# Side-chain swaps in a minibinder against a DUF1311 protein

A lysine stood out on the helical face of the target, a DUF1311 domain-containing protein from Comamonadaceae, because it met both nonpolar and acidic side chains of the starting 70-residue minibinder. All structures and binding outcomes described here were computed, and none was measured in an experiment.

Target sequence: MTSFAACASAASPPASISPYALREECSAFSQAGMHDCLAKKAASSQKELRQAEERATDTLSKWDEDGKYVSQSKSRLATSIKDFSKYRDTQCDFQASLSGGGAGNSREIGRLACVSELNYVRARQLLEAVNDLPLK

Starting binder sequence: NDPEEQEALFQAFMELYEELKEAAEEADSDDERDAIKDMLAEGEVIAARHLDDEKGDKILETFGALFDEL

Predicted structure:
């Protein structure tokens, strides 16, 4: 069975991100190495999410629509951003807790994988939501 | 998140709110009110992305209330 270390060329997110895929990308490491690999992915995923939020907002500003509807959509986006962040944190705390009394970094590894996966999926969802808007 | 940076950012949003509230009180056209609503909505997005949860909730509540009045 060949084991590839986490691929350095995985710059673009997978077309269909699954909860399992990010752990597999870091699975060649010890628990300490897996933690570090996933911490970097969580940081990258946060950057991707912030960029998607900014791009979605910028797209809304170019939307060929009456300004009152553009502004309403921006206000709805702000609420959705906050609600997602709250959901992500509580969901990932729940998923991390499923390690129970497991040894080592099991709880934190689970949390970081969960955060990474949810951030990448959300970033894609945001961009897809605004992608087809007719622009001015 | 640095607590001092978070507090400074929060205060900057509250200062912006006061300016937009004054502009709203002086607005006498739909175009002026629409421009203020857009600035409020932009502020909500920036606050949601950058402020901690408690401060962000406060800004969204405060900006949202003025947005809904206009």
């Amino acid at each position: 069975m060949t084991s590839f270390a986490a691929c350095a060329s995985a710059a673009s997110p997978p077309a269909s991100i699954s909860p399992y895929a990010l752990r597999e990308e870091c699975s060649a490491f010890s628990q300490a190495g897996m933690h570090d690999c996933l911490a970097k992915k969580a940081a990258s995923s946060q950057k991707e999410l912030r960029q998607a939020e900014e791009r979605a907002t910028d797209t809304l500003s170019k939307w060929d629509e009456d300004g009152k509807y553009v502004s309403q959509s921006k206000s709805r986006l702000a609420t959705s951003i906050k609600d997602f962040s709250k959901y992500r944190d509580t969901q990932c705390d729940f998923q991390a807790s499923l390690s129970g009394g497991g040894a080592g970094n099991s709880r934190e590894i689970g949390r970081l994988a969960c955060v990474s996966e949810l951030n990448y999926v959300r970033a894609r969802q945001l961009l897809e939501a605004v992608n087809d808007l007719p622009l001015k | 998140n640095d607590p001092e940076e978070q507090e400074a950012l929060f205060q900057a949003f509250m200062e912006l709110y006061e300016e937009l509230k004054e502009a709203a009180e002086e607005a006498d056209s739909d175009d002026e009110r629409d421009a203020i609503k857009d600035m409020l909505a932009e502020g909500e997005v920036i606050a949601a992305r950058h402020l901690d949860d408690e401060k962000g909730d406060k800004i969204l509540e405060t900006f949202g209330a003025l947005f809904d009045e206009l």

That lysine, Lys82, shared a target helix with Ser71, Lys74, Ser75, Ala78 and Ile81, and the binder lay against it with its second and third helices. Each variant swapped one or more binder residues and was compared with the working design, the best one up to that point.

## The polar contacts around the target's lysines

The first variant had glycine in place of Lys37, glutamine in place of Asp38 and glycine in place of Asp57. Lys37 had grazed the target's Ser71, Asp38 had hydrogen-bonded to that serine and paired with Lys74, and Asp57 had formed salt bridges with Lys82 and Lys86. Together the swaps were predicted to weaken binding. Gly37 and Gln38 only brushed Ser71, and Gly57 made no lasting contact. Lost charge pairing and the poor helix-forming tendency of glycine could both have contributed.

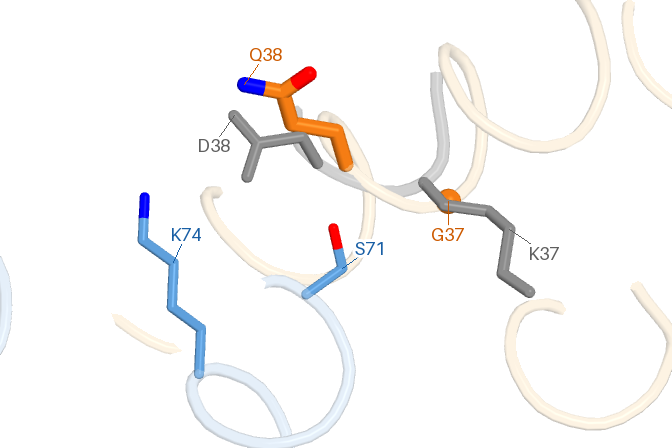
Glutamine in place of Asp38 and glycine in place of Lys37 near Ser71 and Lys74, with old side chains gray, new ones orange and target residues blue. Dashes in these pictures mark polar contacts in a single prediction; the discussion ignores those that don't recur across predictions.

Another variant combined glutamate in place of Asp38, isoleucine in place of Val45 and glutamine in place of Ala48. Asp38 had bonded to the target's Ser71 and Lys74, Val45 had rested on Thr57, Lys74 and Ala78, and Ala48 on Ala78, Ile81 and Lys82. The combination was computed to be highly unfavorable. Glu38 kept the polar bonds, but Ile45 lay against Leu77 and Ala78, Gln48 against Lys82 alone, and the binder's Arg49 lost Glu53 and Ile81. Crowding between the helices was a plausible cause, though no swap was isolated.

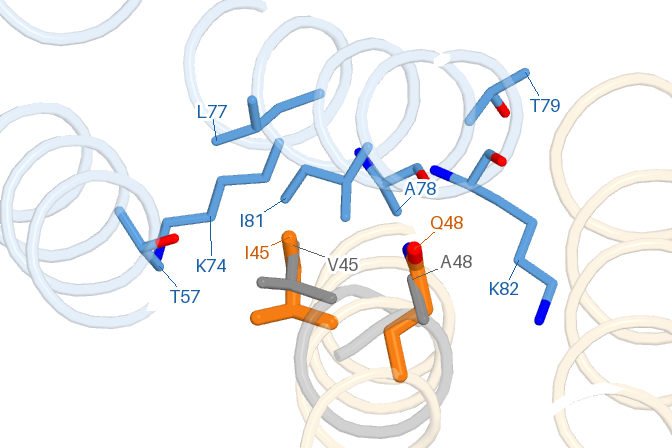
Isoleucine in place of Val45 and glutamine in place of Ala48, beside the target's Leu77, Ala78, Ile81 and Lys82.

Threonine in place of Asp38 was tried with asparagine in place of Glu44 and glutamate in place of Asp53. Besides Asp38's bonds to Ser71 and Lys74, these positions had supplied a hydrogen bond from Glu44 to the target's Ser75 and salt bridges from Asp53 to Lys82 and Lys86. This variant was expected to be a much weaker binder. It could not be placed reliably on the target, so no contacts were available to explain the result.

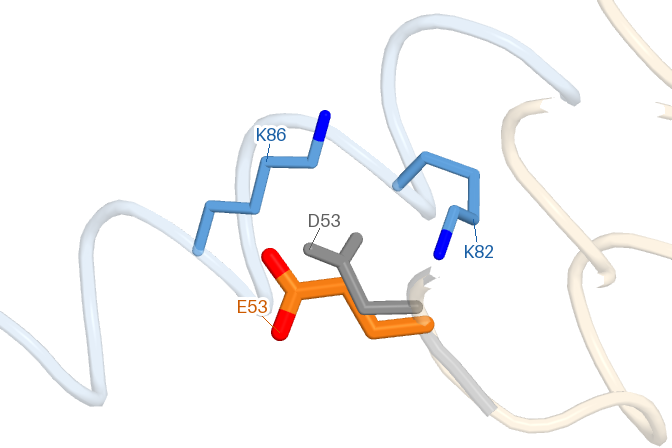
Glutamate in place of the binder's Asp53, with the target's Lys82 and Lys86.

## The central patch and the serine end

Leucine in place of Val45 altered a side chain that had sat on the target's Thr57, Lys74 and Ala78. The swap was predicted to strengthen binding, and this variant became the working design. Leu45 kept Lys74 and Ala78 and reached Leu77, while the binder's Arg49 lost Glu53 and Ile81. Leucine is longer than valine and better suited to a helix, so it probably filled this nonpolar patch more comfortably.

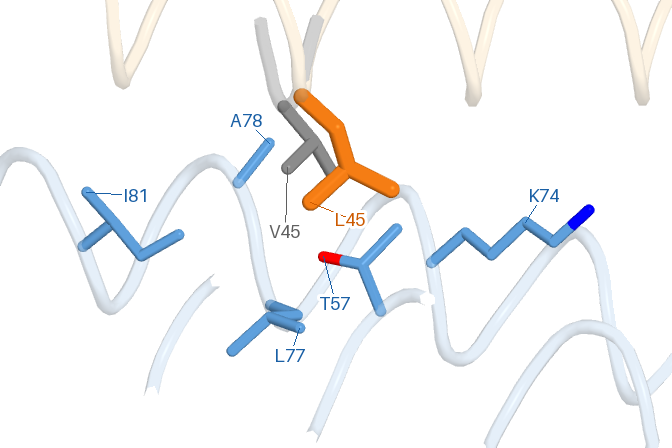
Leucine in place of Val45, among the target's Thr57, Lys74, Leu77, Ala78 and Ile81.

On the binder's third helix, isoleucine in place of Phe67 removed a ring that had covered the target's Ser71, Gln72 and Ser75. The change was predicted to destabilize the complex. Ile67 made only glancing contact with Ser75, and the binder's Asp38 lost its hydrogen bond to Ser71. A compact, branched side chain apparently could not span this shallow surface as the flat ring had.

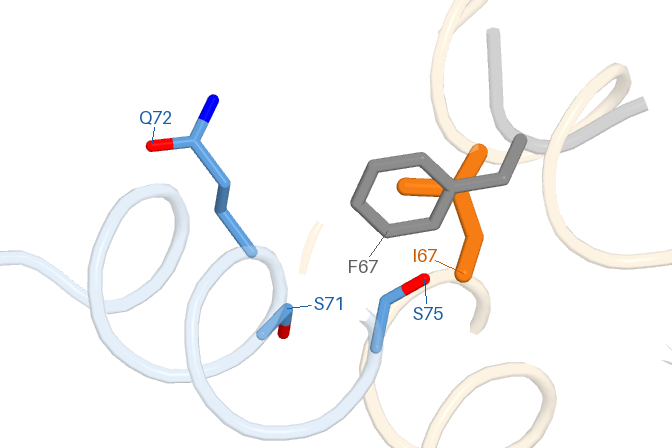
Isoleucine in place of Phe67, facing the target's Ser71, Gln72 and Ser75.

One variant carried aspartate in place of Glu42, glutamate in place of Leu45 and methionine in place of Ala48. Glu42 had paired with the target's Lys74, while Leu45 and Ala48 had between them covered Lys74, Leu77, Ala78, Ile81 and Lys82. Binding was predicted to weaken sharply, and no dependable arrangement of the complex emerged. A charge in the nonpolar patch or extra bulk at position 48 might have been responsible.

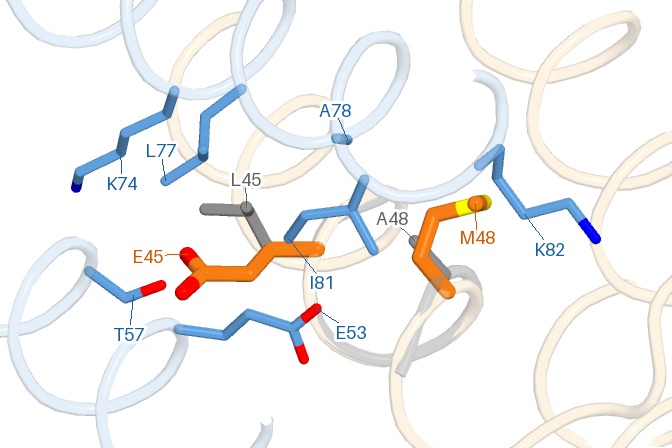
Glutamate in place of Leu45 and methionine in place of Ala48, overlaid on the earlier design's pose near the target's Lys74, Leu77, Ala78 and Ile81.

## The edges of the site

Serine in place of Arg49 shortened a side chain that now leaned on the target's Glu54. The swap was computed to be unfavorable. Ser49 hardly reached the target's Glu53, and the binder's Asp53 and Asp57 each lost a bond to Lys82. Serine probably offered too little surface to support this edge.

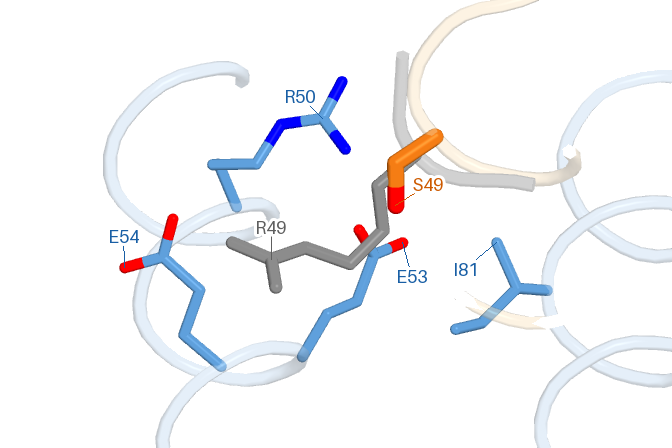
Serine in place of Arg49, near the target's Arg50, Glu53, Glu54 and Ile81.

Methionine in place of Lys37 changed a residue that had only skimmed the target's Ser71. Predicted binding was essentially unchanged, and the swap was not kept. Met37 brushed Lys68 and Ser71, which suggested that the position was too peripheral for its charge to matter much.

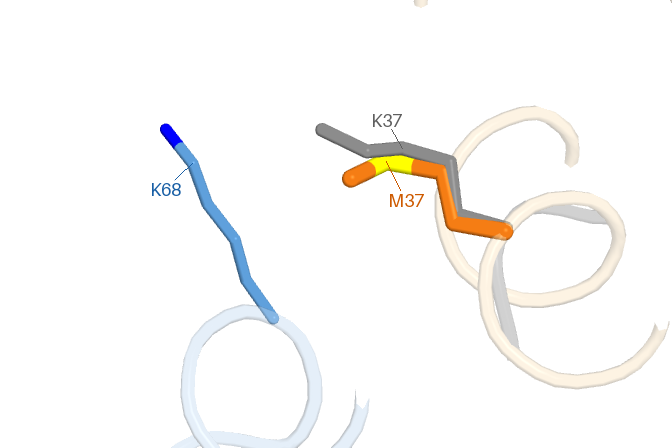
Methionine in place of Lys37, beside the target's Lys68.

Aspartate in place of Glu44 kept the charge of a residue that had hydrogen-bonded to the target's Ser75. The variant was expected to be a weaker binder. Asp44 lost that bond and barely met Ser75 and Ala78. Being one carbon shorter, it seemed to lack the reach for either bonding or packing.

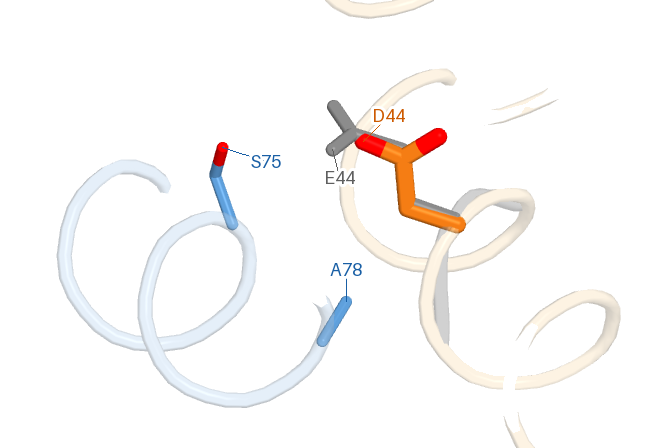
Aspartate in place of Glu44, with the target's Ser75 and Ala78.

## The third helix and its neighbors

Tyrosine in place of Gly56 put a large ring where the binder had made only faint contact with the target's Lys82. This was predicted to destabilize the complex severely. Tyr56 lay against Lys82, but the binder's Ala48 lost its packing on that lysine, Asp53 its backbone hydrogen bond and Asp57 its salt bridge. The ring probably intruded on space that the lysine needed to meet those partners.

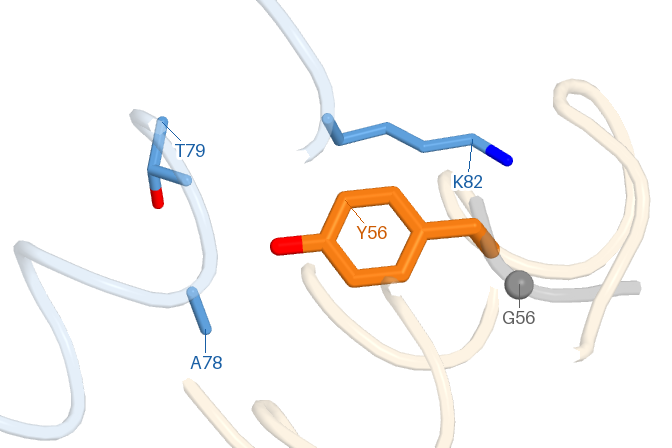
Tyrosine in place of Gly56, next to the target's Ala78, Thr79 and Lys82.

Lysine in place of Phe67 brought a flexible, charged chain to the ring's seat on the target's Ser71, Gln72 and Ser75. The computed effect was strongly unfavorable. Lys67 hydrogen-bonded to Ser75, but the ring's packing was gone, and the binder's Ala41 no longer rested on that serine. An exposed hydrogen bond appeared to be a poor exchange for broad coverage.

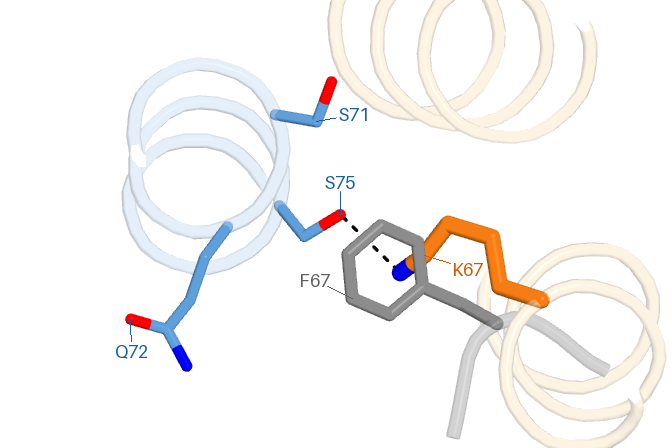
Lysine in place of Phe67, opposite the target's Ser71, Gln72 and Ser75.

Tryptophan in place of Asp53 came with glutamate in place of Asp57 and leucine in place of Phe67. Both aspartates had paired with the target's Lys82, Asp57 also with Lys86, and Phe67 had covered Ser71, Gln72 and Ser75. The set was predicted to weaken binding. Trp53 lay along both lysines, Glu57 came near the like-charged Asp83 of the target, and Leu67 only grazed the ring's former partners. The new packing presumably failed to offset the lost salt bridges and aromatic contact.

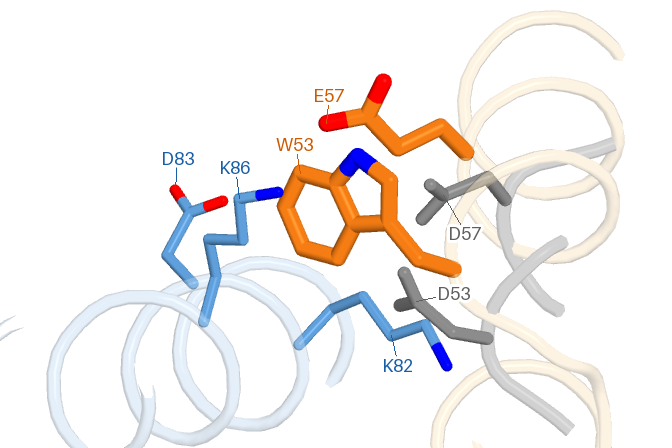
Tryptophan in place of Asp53 and glutamate in place of Asp57, near the target's Lys82, Asp83 and Lys86.

A further variant had threonine in place of Asp34, asparagine in place of Glu44 and glutamine in place of Phe67. Asp34 had lightly touched the target's Lys68, Glu44 had bonded to Ser75, and Phe67 had lain over Ser71, Gln72 and Ser75. A much weaker binder was expected. Thr34 met the target's Gly67, Asn44 only skimmed Ser75 and Ala78, and Gln67 hydrogen-bonded to Ser75. This echoed the single swaps at positions 44 and 67, although the cost could not be apportioned.

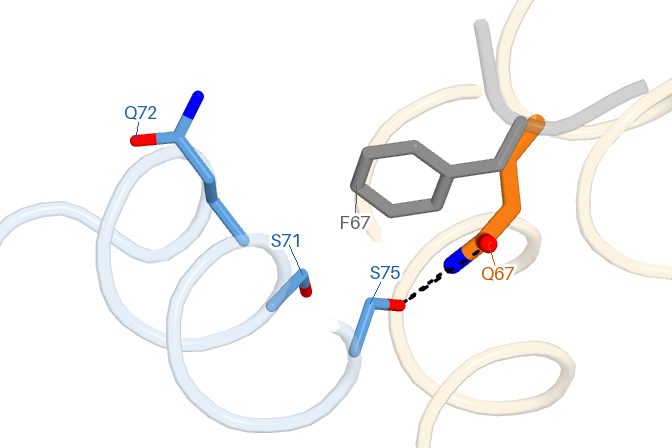
Glutamine in place of Phe67, with the target's Ser71, Gln72 and Ser75.

## The surface around the target's Ala78 and Ile81

Threonine in place of Arg49 again removed the side chain that had leaned on the target's Glu54. No appreciable change in binding was predicted, and the working design kept its arginine. Thr49 settled against Ile81. Set beside the serine variant, this suggested that the charge was dispensable if some nonpolar contact took its place.

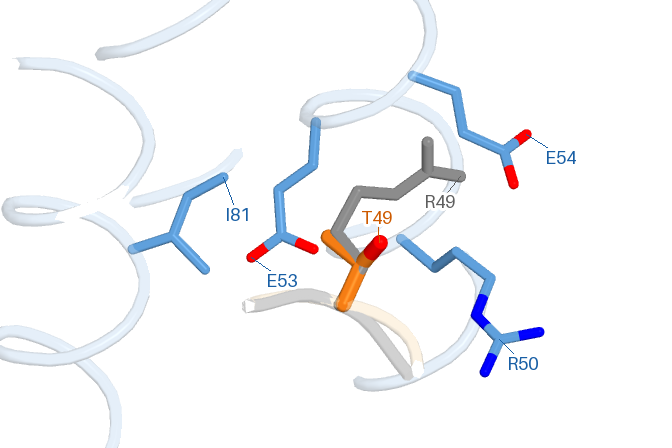
Threonine in place of Arg49, near the target's Arg50, Glu53, Glu54 and Ile81.

Alanine in place of Leu45 trimmed the side chain that had packed against the target's Lys74, Leu77 and Ala78. This single swap was predicted to destabilize the complex greatly, and the binder had no well-defined position on the target. A methyl group probably left unfilled the patch that valine had partly occupied and leucine had filled better.

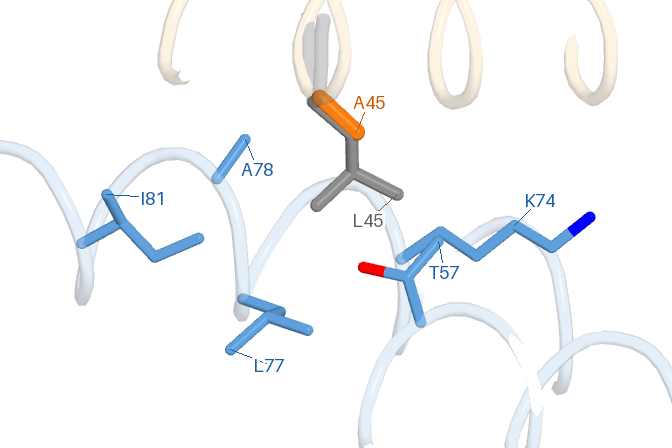
Alanine in place of Leu45, overlaid on the earlier design's pose beside the target's Lys74, Leu77 and Ala78.

Tyrosine in place of Glu42 was combined with asparagine in place of Ala48 and glutamate in place of Asp53. Glu42 had paired with the target's Lys74, Ala48 had nestled against Ala78, Ile81 and Lys82, and Asp53 had bonded to Lys82. The result was computed to be very unfavorable, with no trustworthy structure to explain it. Every enlargement of Ala48 had now fared badly in the predictions, but always alongside other swaps.

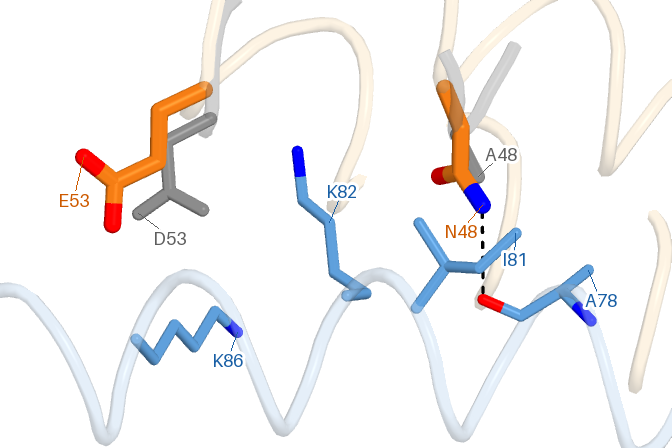
Asparagine in place of Ala48 and glutamate in place of Asp53, with the target's Ala78, Ile81, Lys82 and Lys86.

Methionine in place of Glu44 was joined by isoleucine in place of Arg49 and valine in place of Leu60. Glu44 had bonded to the target's Ser75, Arg49 had leaned on Glu54, and Leu60 had rested on Ala78 and Lys82. The swaps were predicted to stabilize the complex, and all three entered the working design. Met44 packed against Ser75 and Ala78, Ile49 against Arg50, Glu53, Glu54 and Ile81, and Val60 against Lys82. The binder's Asp68 gained a salt bridge to Arg76, while Asp38 lost its bridge to Lys74. Wider nonpolar contact was the likely benefit, though no single swap could be credited.

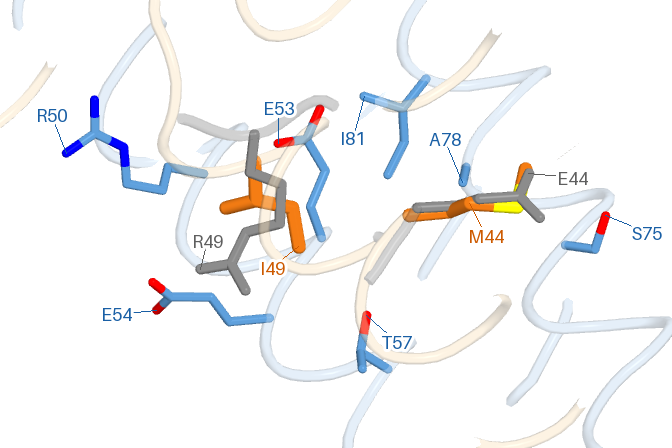
Isoleucine in place of Arg49 and methionine in place of Glu44, against the target's Glu53, Glu54, Ser75, Ala78 and Ile81.

## The whole interface

That variant was the best overall, differing from the start by Met44, Leu45, Ile49 and Val60. It was expected to be a far stronger binder than the starting design, and its interface was modelled with confidence.

Final binder sequence: NDPEEQEALFQAFMELYEELKEAAEEADSDDERDAIKDMLAEGMLIAAIHLDDEKGDKIVETFGALFDEL

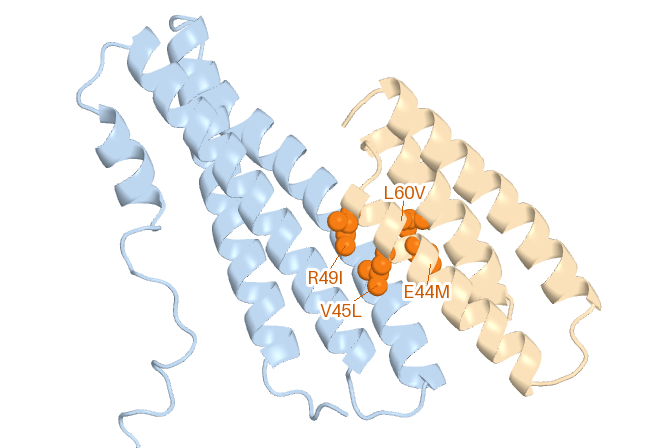
The final complex, with the target pale blue, the binder pale orange and the side chains that differ from the start as orange spheres.

The predictions favored a nonpolar center on the binder. Leucine at position 45 suited the target's Lys74, Leu77 and Ala78, and phenylalanine at 67 covered Ser71, Gln72 and Ser75 better than any replacement tried. Small residues were preferred close to the target helix, namely glycine at 56 and, less certainly, alanine at 48. A long methionine at 44, a branched isoleucine at 49 and valine at 60 were favored as a group.

Around that center, the favored design kept acidic side chains, with Asp38 at the target's Ser71, Glu42 at Lys74, Asp53 and Asp57 at Lys82, and Asp68 at Arg76. The predictions argued against cutting position 45 down to alanine, placing short polar residues at 44 or serine at 49, trading the ring at 67 for a hydrogen bond, and crowding the target's Lys82.